User: The target is a PfkB family carbohydrate kinase from Propionibacterium.

Target sequence: MSGARAGRVVSLESIIVDLGIDVPNLPPAGGDVIASGSRARVGGGFNLVAAAARQGTPTVHAGRIGSGPHGRLIADALAGEGVTVAGPVDTCEDSGFCIAFRAPGVEPTYVTVPGAESMLRPADLAGIRPGAGDVLCVSGYDLMYEISGSTITGWLGECGAAPLVVLDPGPLVLDIPVAALRALTGVLDVLTLSAREAVLVAGAGPPDEQLHRTVRRRLGLRDGTVLVVRAGAAGCTSTRGGSEEPVTTPGRAVEAVDVTGAGDTHTGVLAARLAEGAALDDALAAANAAAALSVTRRGPATAPRRDETEQWGLT

Starting binder: MSLIELILKVAEEHKENPYAAAILEIAEEQQRKNGGKLSRKIIRRIYRLMEMLPAKVQMEFDKFDW

Folding the sequences together gives this model.
């Protein structure tokens, strides 16, 4: 039987506003274009905490939230999901945002404007006392911020061994400072990334029974750290050490409608089930089911509730 | 099937879509230039283009066992 109390998910993953802008082309220097459309939504770590909260697990956002329109949108979204905001709202700075310019047939161009979320300080985390059963979630994006990254790695080093630490490095995995990854090696319990991100780390090649080994080596993962490679409909594979053969946790074939947030759903549900004391394989199976269900849904924040996740496996 | 072979196959099947056409052009150039070797920079470009495709098409690129 697991511990005496269920823990909580504590996410350090910053939350920003994503602003998508559709253009006929990127303007040249000095030029203009008129966009054909735009959209704003709460991004970053929001999907993860929403997914965890919808599983019924107590969920905390430990990141810093701004005091302007972006911060208000974020705070309202978190309140709507029942996520506890642990720290004070920044009274001087708004939350950051990322602009994605999309033109037909061209890879998207991103501009990130950091805000309050990049300025996380040790005092913001002082009231959080993680213990056994707690699962702490960190994104690679946050490790790239000078101030927040230093605060996060320092704080995680102070938390002791009782909480579990989960890192999702994200699509910028190759850009995370080596020093930040090294600061986490002794405390990191799970690193989870997509198959596409794993291929970025390992480089191109045929299907490779050694993908996990290469990724573990290049990211400096110690034995004892679980590496999870998410593979969509195929589920995921995991290793606990560099010499182990990967274990497959199968997924389900689904007709995908919207893949947005599938990785965040997977990580949030994994964290929630680990916080409840589930064995790794059971937590991964639930994460696979939730991610599969989330991609069958159109719209923002598609992560399923717990009852939907459990029932989906029976149909 | 290698990564480049999967990319070429799926991109060709969907080449009416401008993002798939862009992926196809990149992959064909790499096949011609250096025997189909894909640098990490090229892979990142292809993946960014994949993200602009309908979800169903994106999943076709992911059926390769990693």
């Amino acid at each position: 039987m697991s511990g005496a109390r269920a823990g909580r998910v504590v996410s350090l993953e910053s939350i920003i506003v994503d602003l998508g802008i559709d253009v006929p082309n990127l303007p040249p220097a000095g030029g203009d274009v008129i966009a054909s459309g735009s959209r704003a939504r709460v991004g970053g770590g929001f999907n993860l905490v929403a997914a965890a909260a919808r599983q019924g697990t107590p969920t905390v956002h430990a990141g810093r939230i701004g005091s302007g329109p972006h911060g208000r949108l974020i705070a309202d979204a978190l309140a709507g999901e029942g996520v506890t905001v642990a720290g004070p709202v920044d009274t001087c700075e708004d939350s950051g945002f990322c602009i994605a310019f999309r033109a037909p047939g061209v890879e998207p161009t991103y501009v990130t404007v950091p805000g309050a979320e990049s300025m996380l300080r040790p005092a913001d985390l002082a009231g959080i006392r993680p213990g056994a059963g707690d699962v702490l979630c960190v994104s690679g994006y946050d490790l790239m911020y000078e101030i927040s990254g230093s605060t996060i790695t320092g704080w995680l080093g102070e938390c002791g061994a009782a909480p579990l630490v989960v890192l999702d490095p994200g699509p910028l995995v190759l850009d995370i400072p080596v020093a930040a990854l090294r600061a986490l090696t002794g405390v990191l319990d799970v690193l989870t990334l997509s198959a596409r991100e794993a291929v970025l780390v390992a480089g191109a090649g045929p299907p490779d029974e050694q993908l996990h080994r290469t990724v573990r080596r290049r990211l400096g993962l110690r034995d004892g750290t679980v590496l999870v490679v998410r593979a969509g409909a195929a589920g995921c594979t995991s290793t606990r050490g560099g010499s182990e053969e990967p274990v497959t946790t199968p997924g389900r074939a689904v007709e995908a409608v919207d893949v947005t947030g599938a990785g965040d759903t997977h990580t949030g549900v994994l964290a929630a089930r680990l916080a409840e004391g589930a064995a790794l394989d059971d937590a991964l199976a639930a994460a696979n089911a939730a991610a599969a269900l989330s991609v069958t849904r159109r719209g923002p924040a598609t992560a399923p509730r717990r009852d939907e996740t459990e029932q989906w496996g029976l149909t | 099937m290698s990564l480049i072979e999967l990319i070429l196959k799926v991109a060709e099947e969907h080449k009416e879509n401008p993002y798939a056409a862009a992926i196809l052009e990149i992959a064909e150039e790499q096949q011609r230039k250096n025997g189909g070797k894909l640098s990490r920079k090229i892979i990142r470009r292809i993946y960014r283009l994949m993200e602009m495709l309908p979800a169903k098409v994106q999943m076709e690129f992911d059926k390769f066992d990693w």

Expert: Every structure and outcome here reflects a computed view of the interface, not a laboratory measurement.

User: What does E51D do to the starting binder?

Expert: Predicted affinity rises with E51D. In the binder's third helix, Glu51 only grazes the target's Tyr110 and Arg196, whereas Asp51 forms a salt bridge with Arg196. The shorter side chain probably places the same negative charge better. Binder Met50 also settles against that arginine, while binder Arg40 loses contact with target Gly203. The replacement is kept.

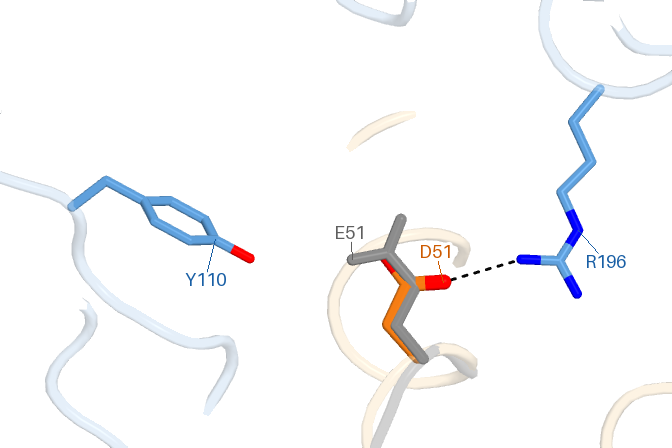
E51D beside target Tyr110 and Arg196, with the old side chain in gray, the new one in orange and target residues in blue. Dashes in these pictures mark polar contacts in a single prediction; some don't hold up in repeat predictions, and the text doesn't count them.

User: What happens if R45N is added?

Expert: This mutant ranks far lower and is set aside. Binder Arg45, in the third helix, lies against target Glu107 and forms a salt bridge with it. Asparagine is shorter and neutral, so losing that pairing is a plausible cause, but the mutant's placement is too uncertain to read contacts from.

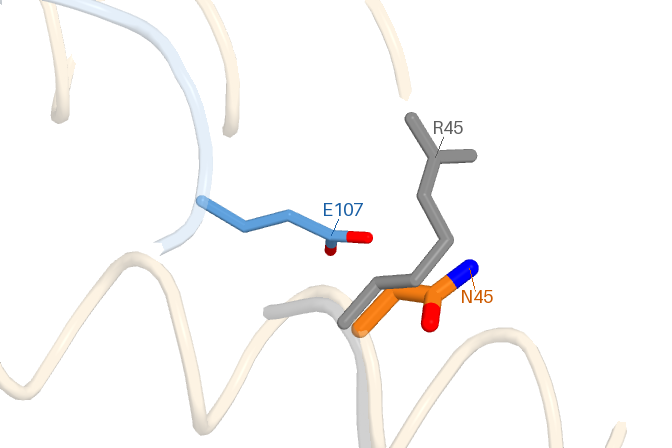
R45N, shown with target Glu107.

User: And I43L, in the same helix?

Expert: I43L is computed to be favorable and is carried forward. Both isoleucine and leucine rest against target Leu200 and Ala204, but neighboring binder Arg44 now also meets target Leu174 and Leu200. Moving the side chain's branch point may let the helix fit this hydrophobic patch more snugly.

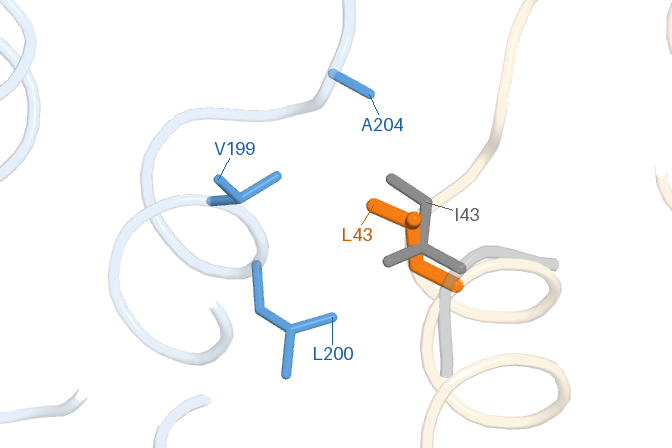
I43L near target Val199, Leu200 and Ala204.

User: How does D65F compare with the best design so far?

Expert: D65F is predicted to boost binding. Asp65, in the binder's fourth helix, has no stable partner, while Phe65 lies against target Arg196. Aromatic rings pair well with arginine, which may explain the gain. Elsewhere, binder Tyr47 gains a hydrogen bond to the Arg196 backbone, binder Arg48 comes up against target Glu107, and binder Trp66 trades target Val199 for Ala231. D65F joins E51D/I43L.

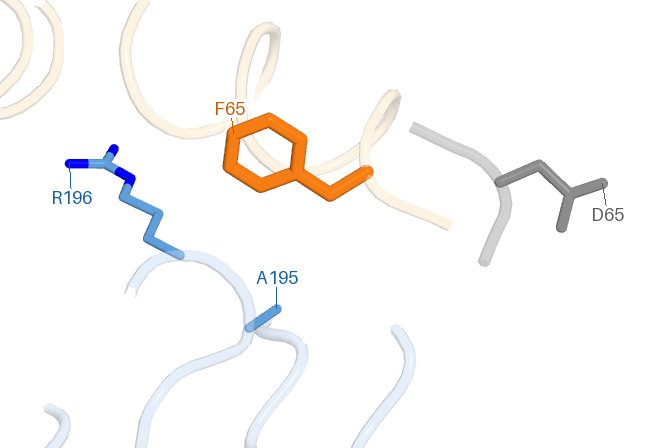
D65F with target Ala195 and Arg196, the previous binder superimposed on the new pose.

User: What about R48F?

Expert: Predicted affinity falls with R48F, so the arginine stays. From the binder's third helix, Arg48 touches target Pro108 and Glu107, forming a salt bridge with the latter. Phenylalanine contacts target Tyr110 instead, and that aromatic contact apparently does not repay the lost charge pair.

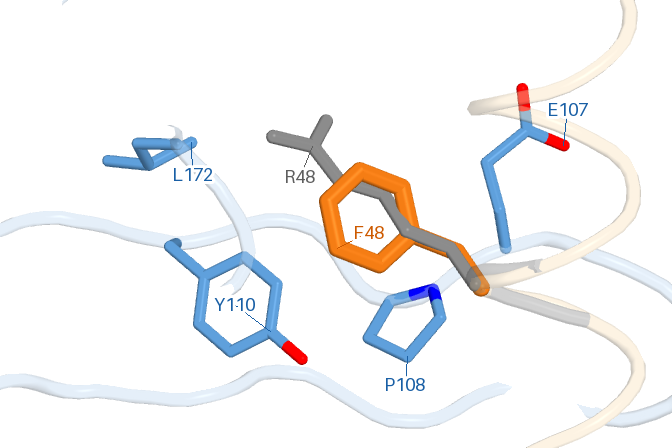
R48F among target Glu107, Pro108, Tyr110 and Leu172.

User: How does Y19W fare?

Expert: It ranks about level with the best design so far and is not adopted. Tyr19, in the binder's second helix, lies along the target loop from Ala103 to Gly105 and hydrogen bonds to the Ala103 backbone. Tryptophan preserves all this and adds a bond to the backbone of target Val106. The contacts do not explain why the extra bond brings no gain.

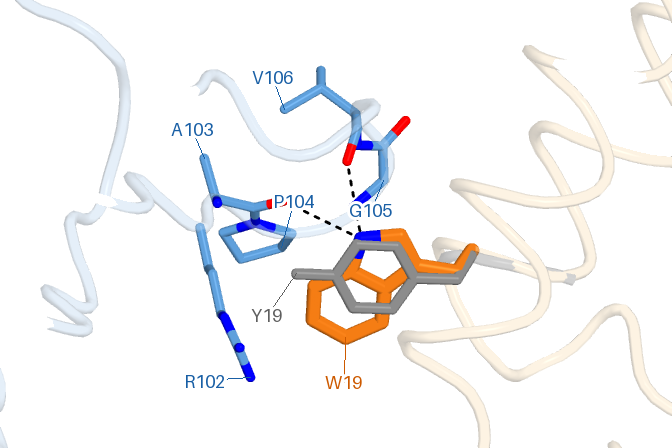
Y19W alongside target residues Arg102 through Val106.

User: What is the effect of F64I?

Expert: The F64I mutant is more likely to bind, by the model. Phe64, in the binder's fourth helix, makes no consistent contact with the target, and Ile64 merely brushes target Pro207. Binder Arg48 also loses its close fit against target Glu107, though their salt bridge remains. These small shifts leave the improvement unexplained. The best design so far now carries I43L/E51D/F64I/D65F.

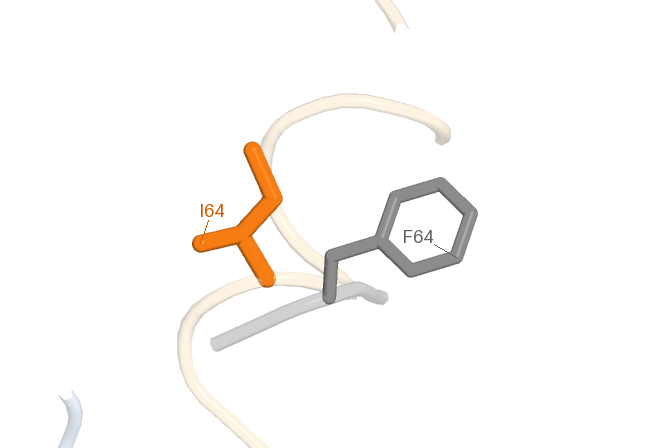
F64I, with no target residue near enough to be drawn.

User: And Y47R on that background?

Expert: Y47R is computed to be strongly unfavorable and is dropped. Tyr47, in the binder's third helix, nestles against target Arg196 and Leu200 and hydrogen bonds to the Arg196 backbone. No reliable arrangement of the complex emerges for the mutant. The replacement removes the ring and would put a positive charge beside a target arginine, and either could be responsible.

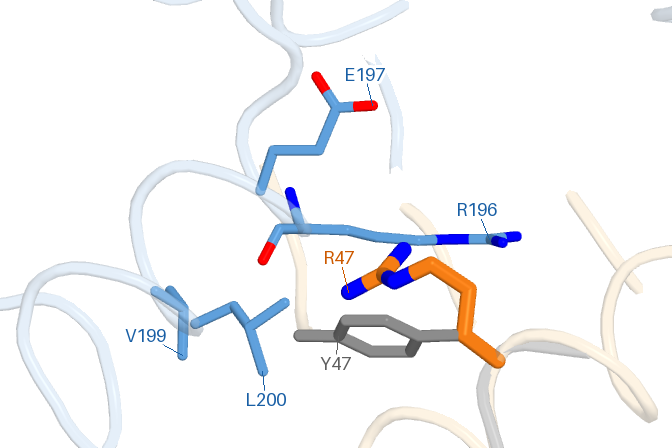
Y47R superimposed on the earlier design's pose, with target Arg196, Glu197, Val199 and Leu200.

User: What does R45Y do?

Expert: Predicted affinity falls steeply, so binder Arg45 is retained. Tyrosine still reaches target Glu107 but cannot form the salt bridge. Binder Tyr19 and Arg48 gain contacts with target Val106 and Glu107 respectively, while binder Leu3 loses target Gly205. Taken with R45N, this suggests that the position needs its positive charge, and that bulk is no substitute.

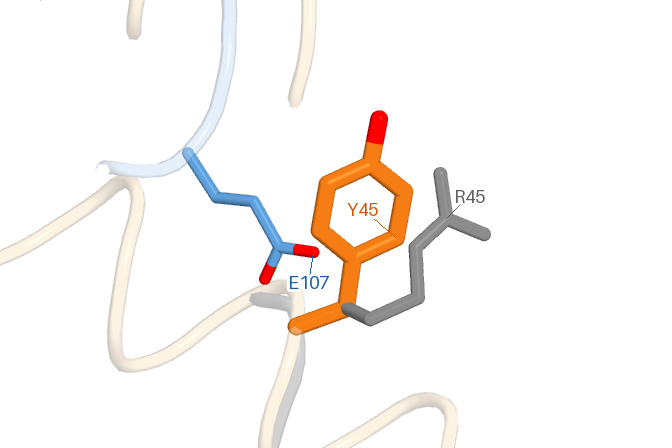
R45Y next to target Glu107.

User: How about R40M?

Expert: R40M is predicted to diminish binding greatly and is not kept. Arg40, in the binder's third helix, leans on target Leu174 and Leu200 and hydrogen bonds to the backbone of Leu200 and Val201, despite the like charge of target Arg218 nearby. The mutant docks differently, with Met40 against target Leu211 and Thr237. The loss may therefore reflect the shift of the whole binder more than the missing bonds.

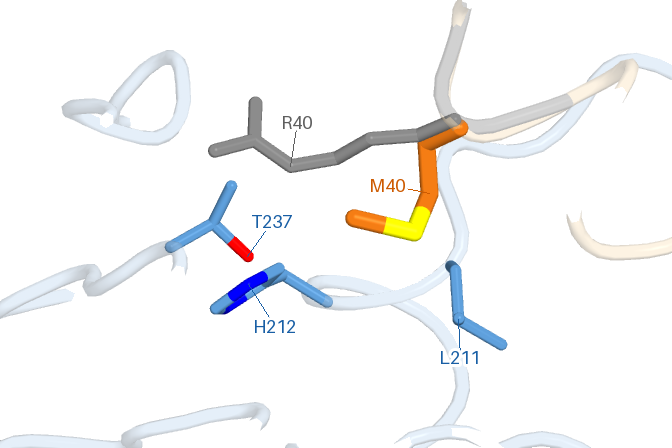
R40M with target Leu211, His212 and Thr237, the previous binder superimposed on the new pose.

User: What comes of Y19S?

Expert: Predicted affinity is about unchanged, and binder Tyr19 stays. Serine gives up the ring's contacts with target Ala103, Pro104 and Gly105, and hydrogen bonds to the backbone of Gly105 instead of Ala103. Since tryptophan is also tolerated, size seems to matter little here. All three residues bond to the loop's backbone, so the need for such a bond is untested.

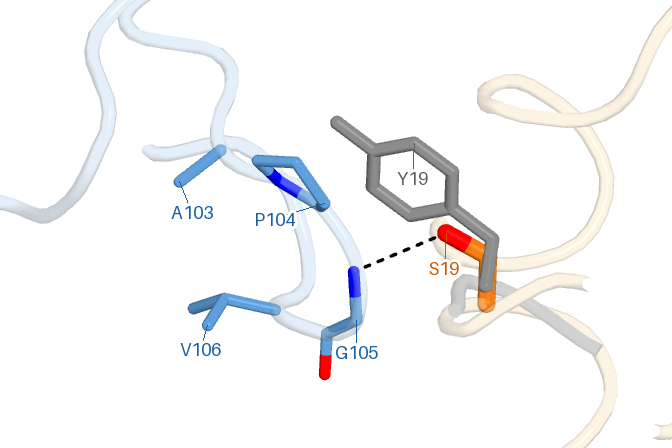
Y19S beside target Ala103, Pro104, Gly105 and Val106.

User: Where does Y47Q rank?

Expert: It ranks far lower than the best design so far and is discarded. Like tyrosine, glutamine touches target Arg196 and Leu200 and hydrogen bonds to the Arg196 backbone. However, binder Arg40 and Arg44 no longer press against Leu200. With Y47R also faring badly, the likely lesson is that the broad, rigid ring supports this patch in a way flexible polar side chains do not.

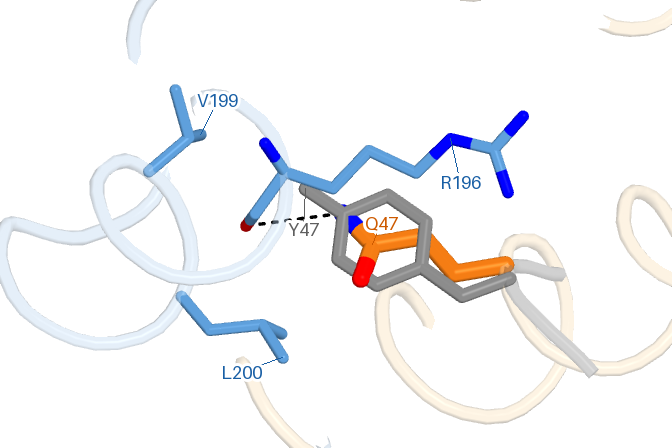
Y47Q with target Arg196, Val199 and Leu200.

User: And W66P, at the binder's tail?

Expert: W66P is computed to be roughly neutral, so it is not carried forward. Tryptophan contacts target Ala195, Ala231, Ala234 and Thr237, while proline finds target Val199 and Leu211. Binder Arg48 also picks up target Tyr110, and binder Leu3 loses target Gly205. One set of mostly nonpolar contacts seems to replace another, and in this terminal loop proline has no helix to interrupt.

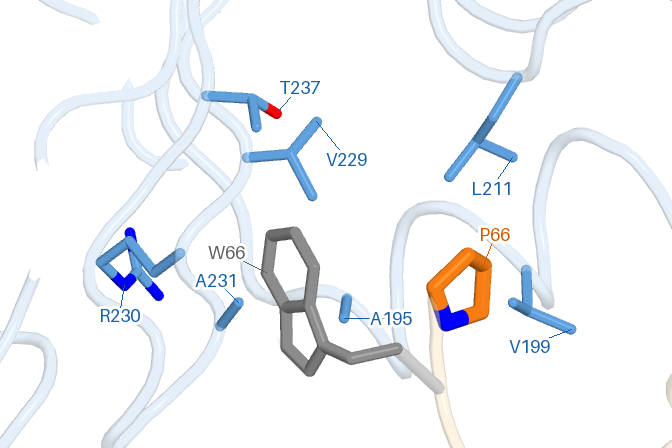
W66P among target residues including Ala195, Val199, Leu211, Ala231 and Thr237.

User: What happens with R40T?

Expert: The mutant is about as likely to bind, by the model, and binder Arg40 stays. Threonine only skims target Leu174 and Leu200 and lacks arginine's backbone hydrogen bonds, but it also removes a positive charge near target Arg218. These effects may cancel. Arginine thus looks dispensable here, which fits the idea that R40M suffers from its altered docking.

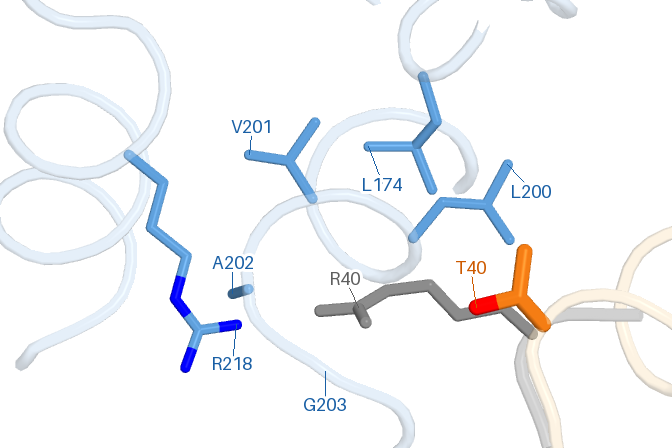
R40T with target Leu174, Leu200 through Gly203, and Arg218.

User: Which design is best overall?

Expert: The I43L/E51D/F64I/D65F mutant, which ranks far higher than the starting binder.

Its sequence: MSLIELILKVAEEHKENPYAAAILEIAEEQQRKNGGKLSRKILRRIYRLMDMLPAKVQMEFDKIFW

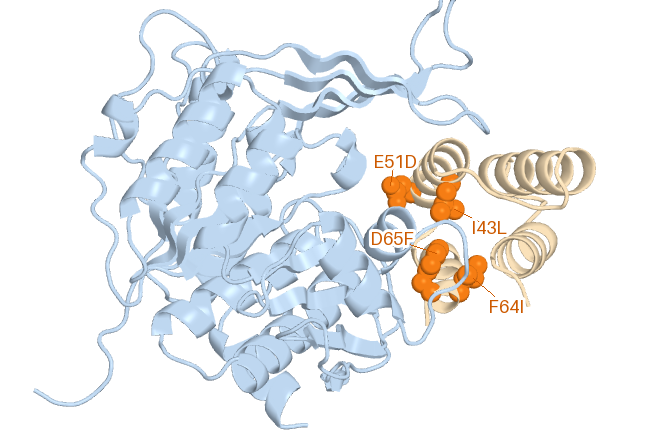
The whole final complex, with the target in pale blue, the binder in pale orange and the side chains of I43L/E51D/F64I/D65F as orange spheres.

User: What does this target want from a binder?

Expert: The predictions favor an interface carried mainly by the binder's third and fourth helices. Around target Arg196, they prefer aromatic rings at binder positions 47 and 65 and a short acidic side chain at 51. Binder Asp62 also forms a salt bridge there, though its importance is untested. Against target Leu200, leucine is preferred to isoleucine at binder position 43. Facing target Glu107, they favor positive charge from binder Arg48 and especially Arg45. Isoleucine outranks phenylalanine at binder position 64, for unclear reasons.

Binder positions 19 and 66 tolerate the quite different side chains tried, and position 40 accepts arginine or threonine. The predictions argue against neutral replacements at 45 or 48, flexible polar side chains in place of Tyr47, and methionine at 40.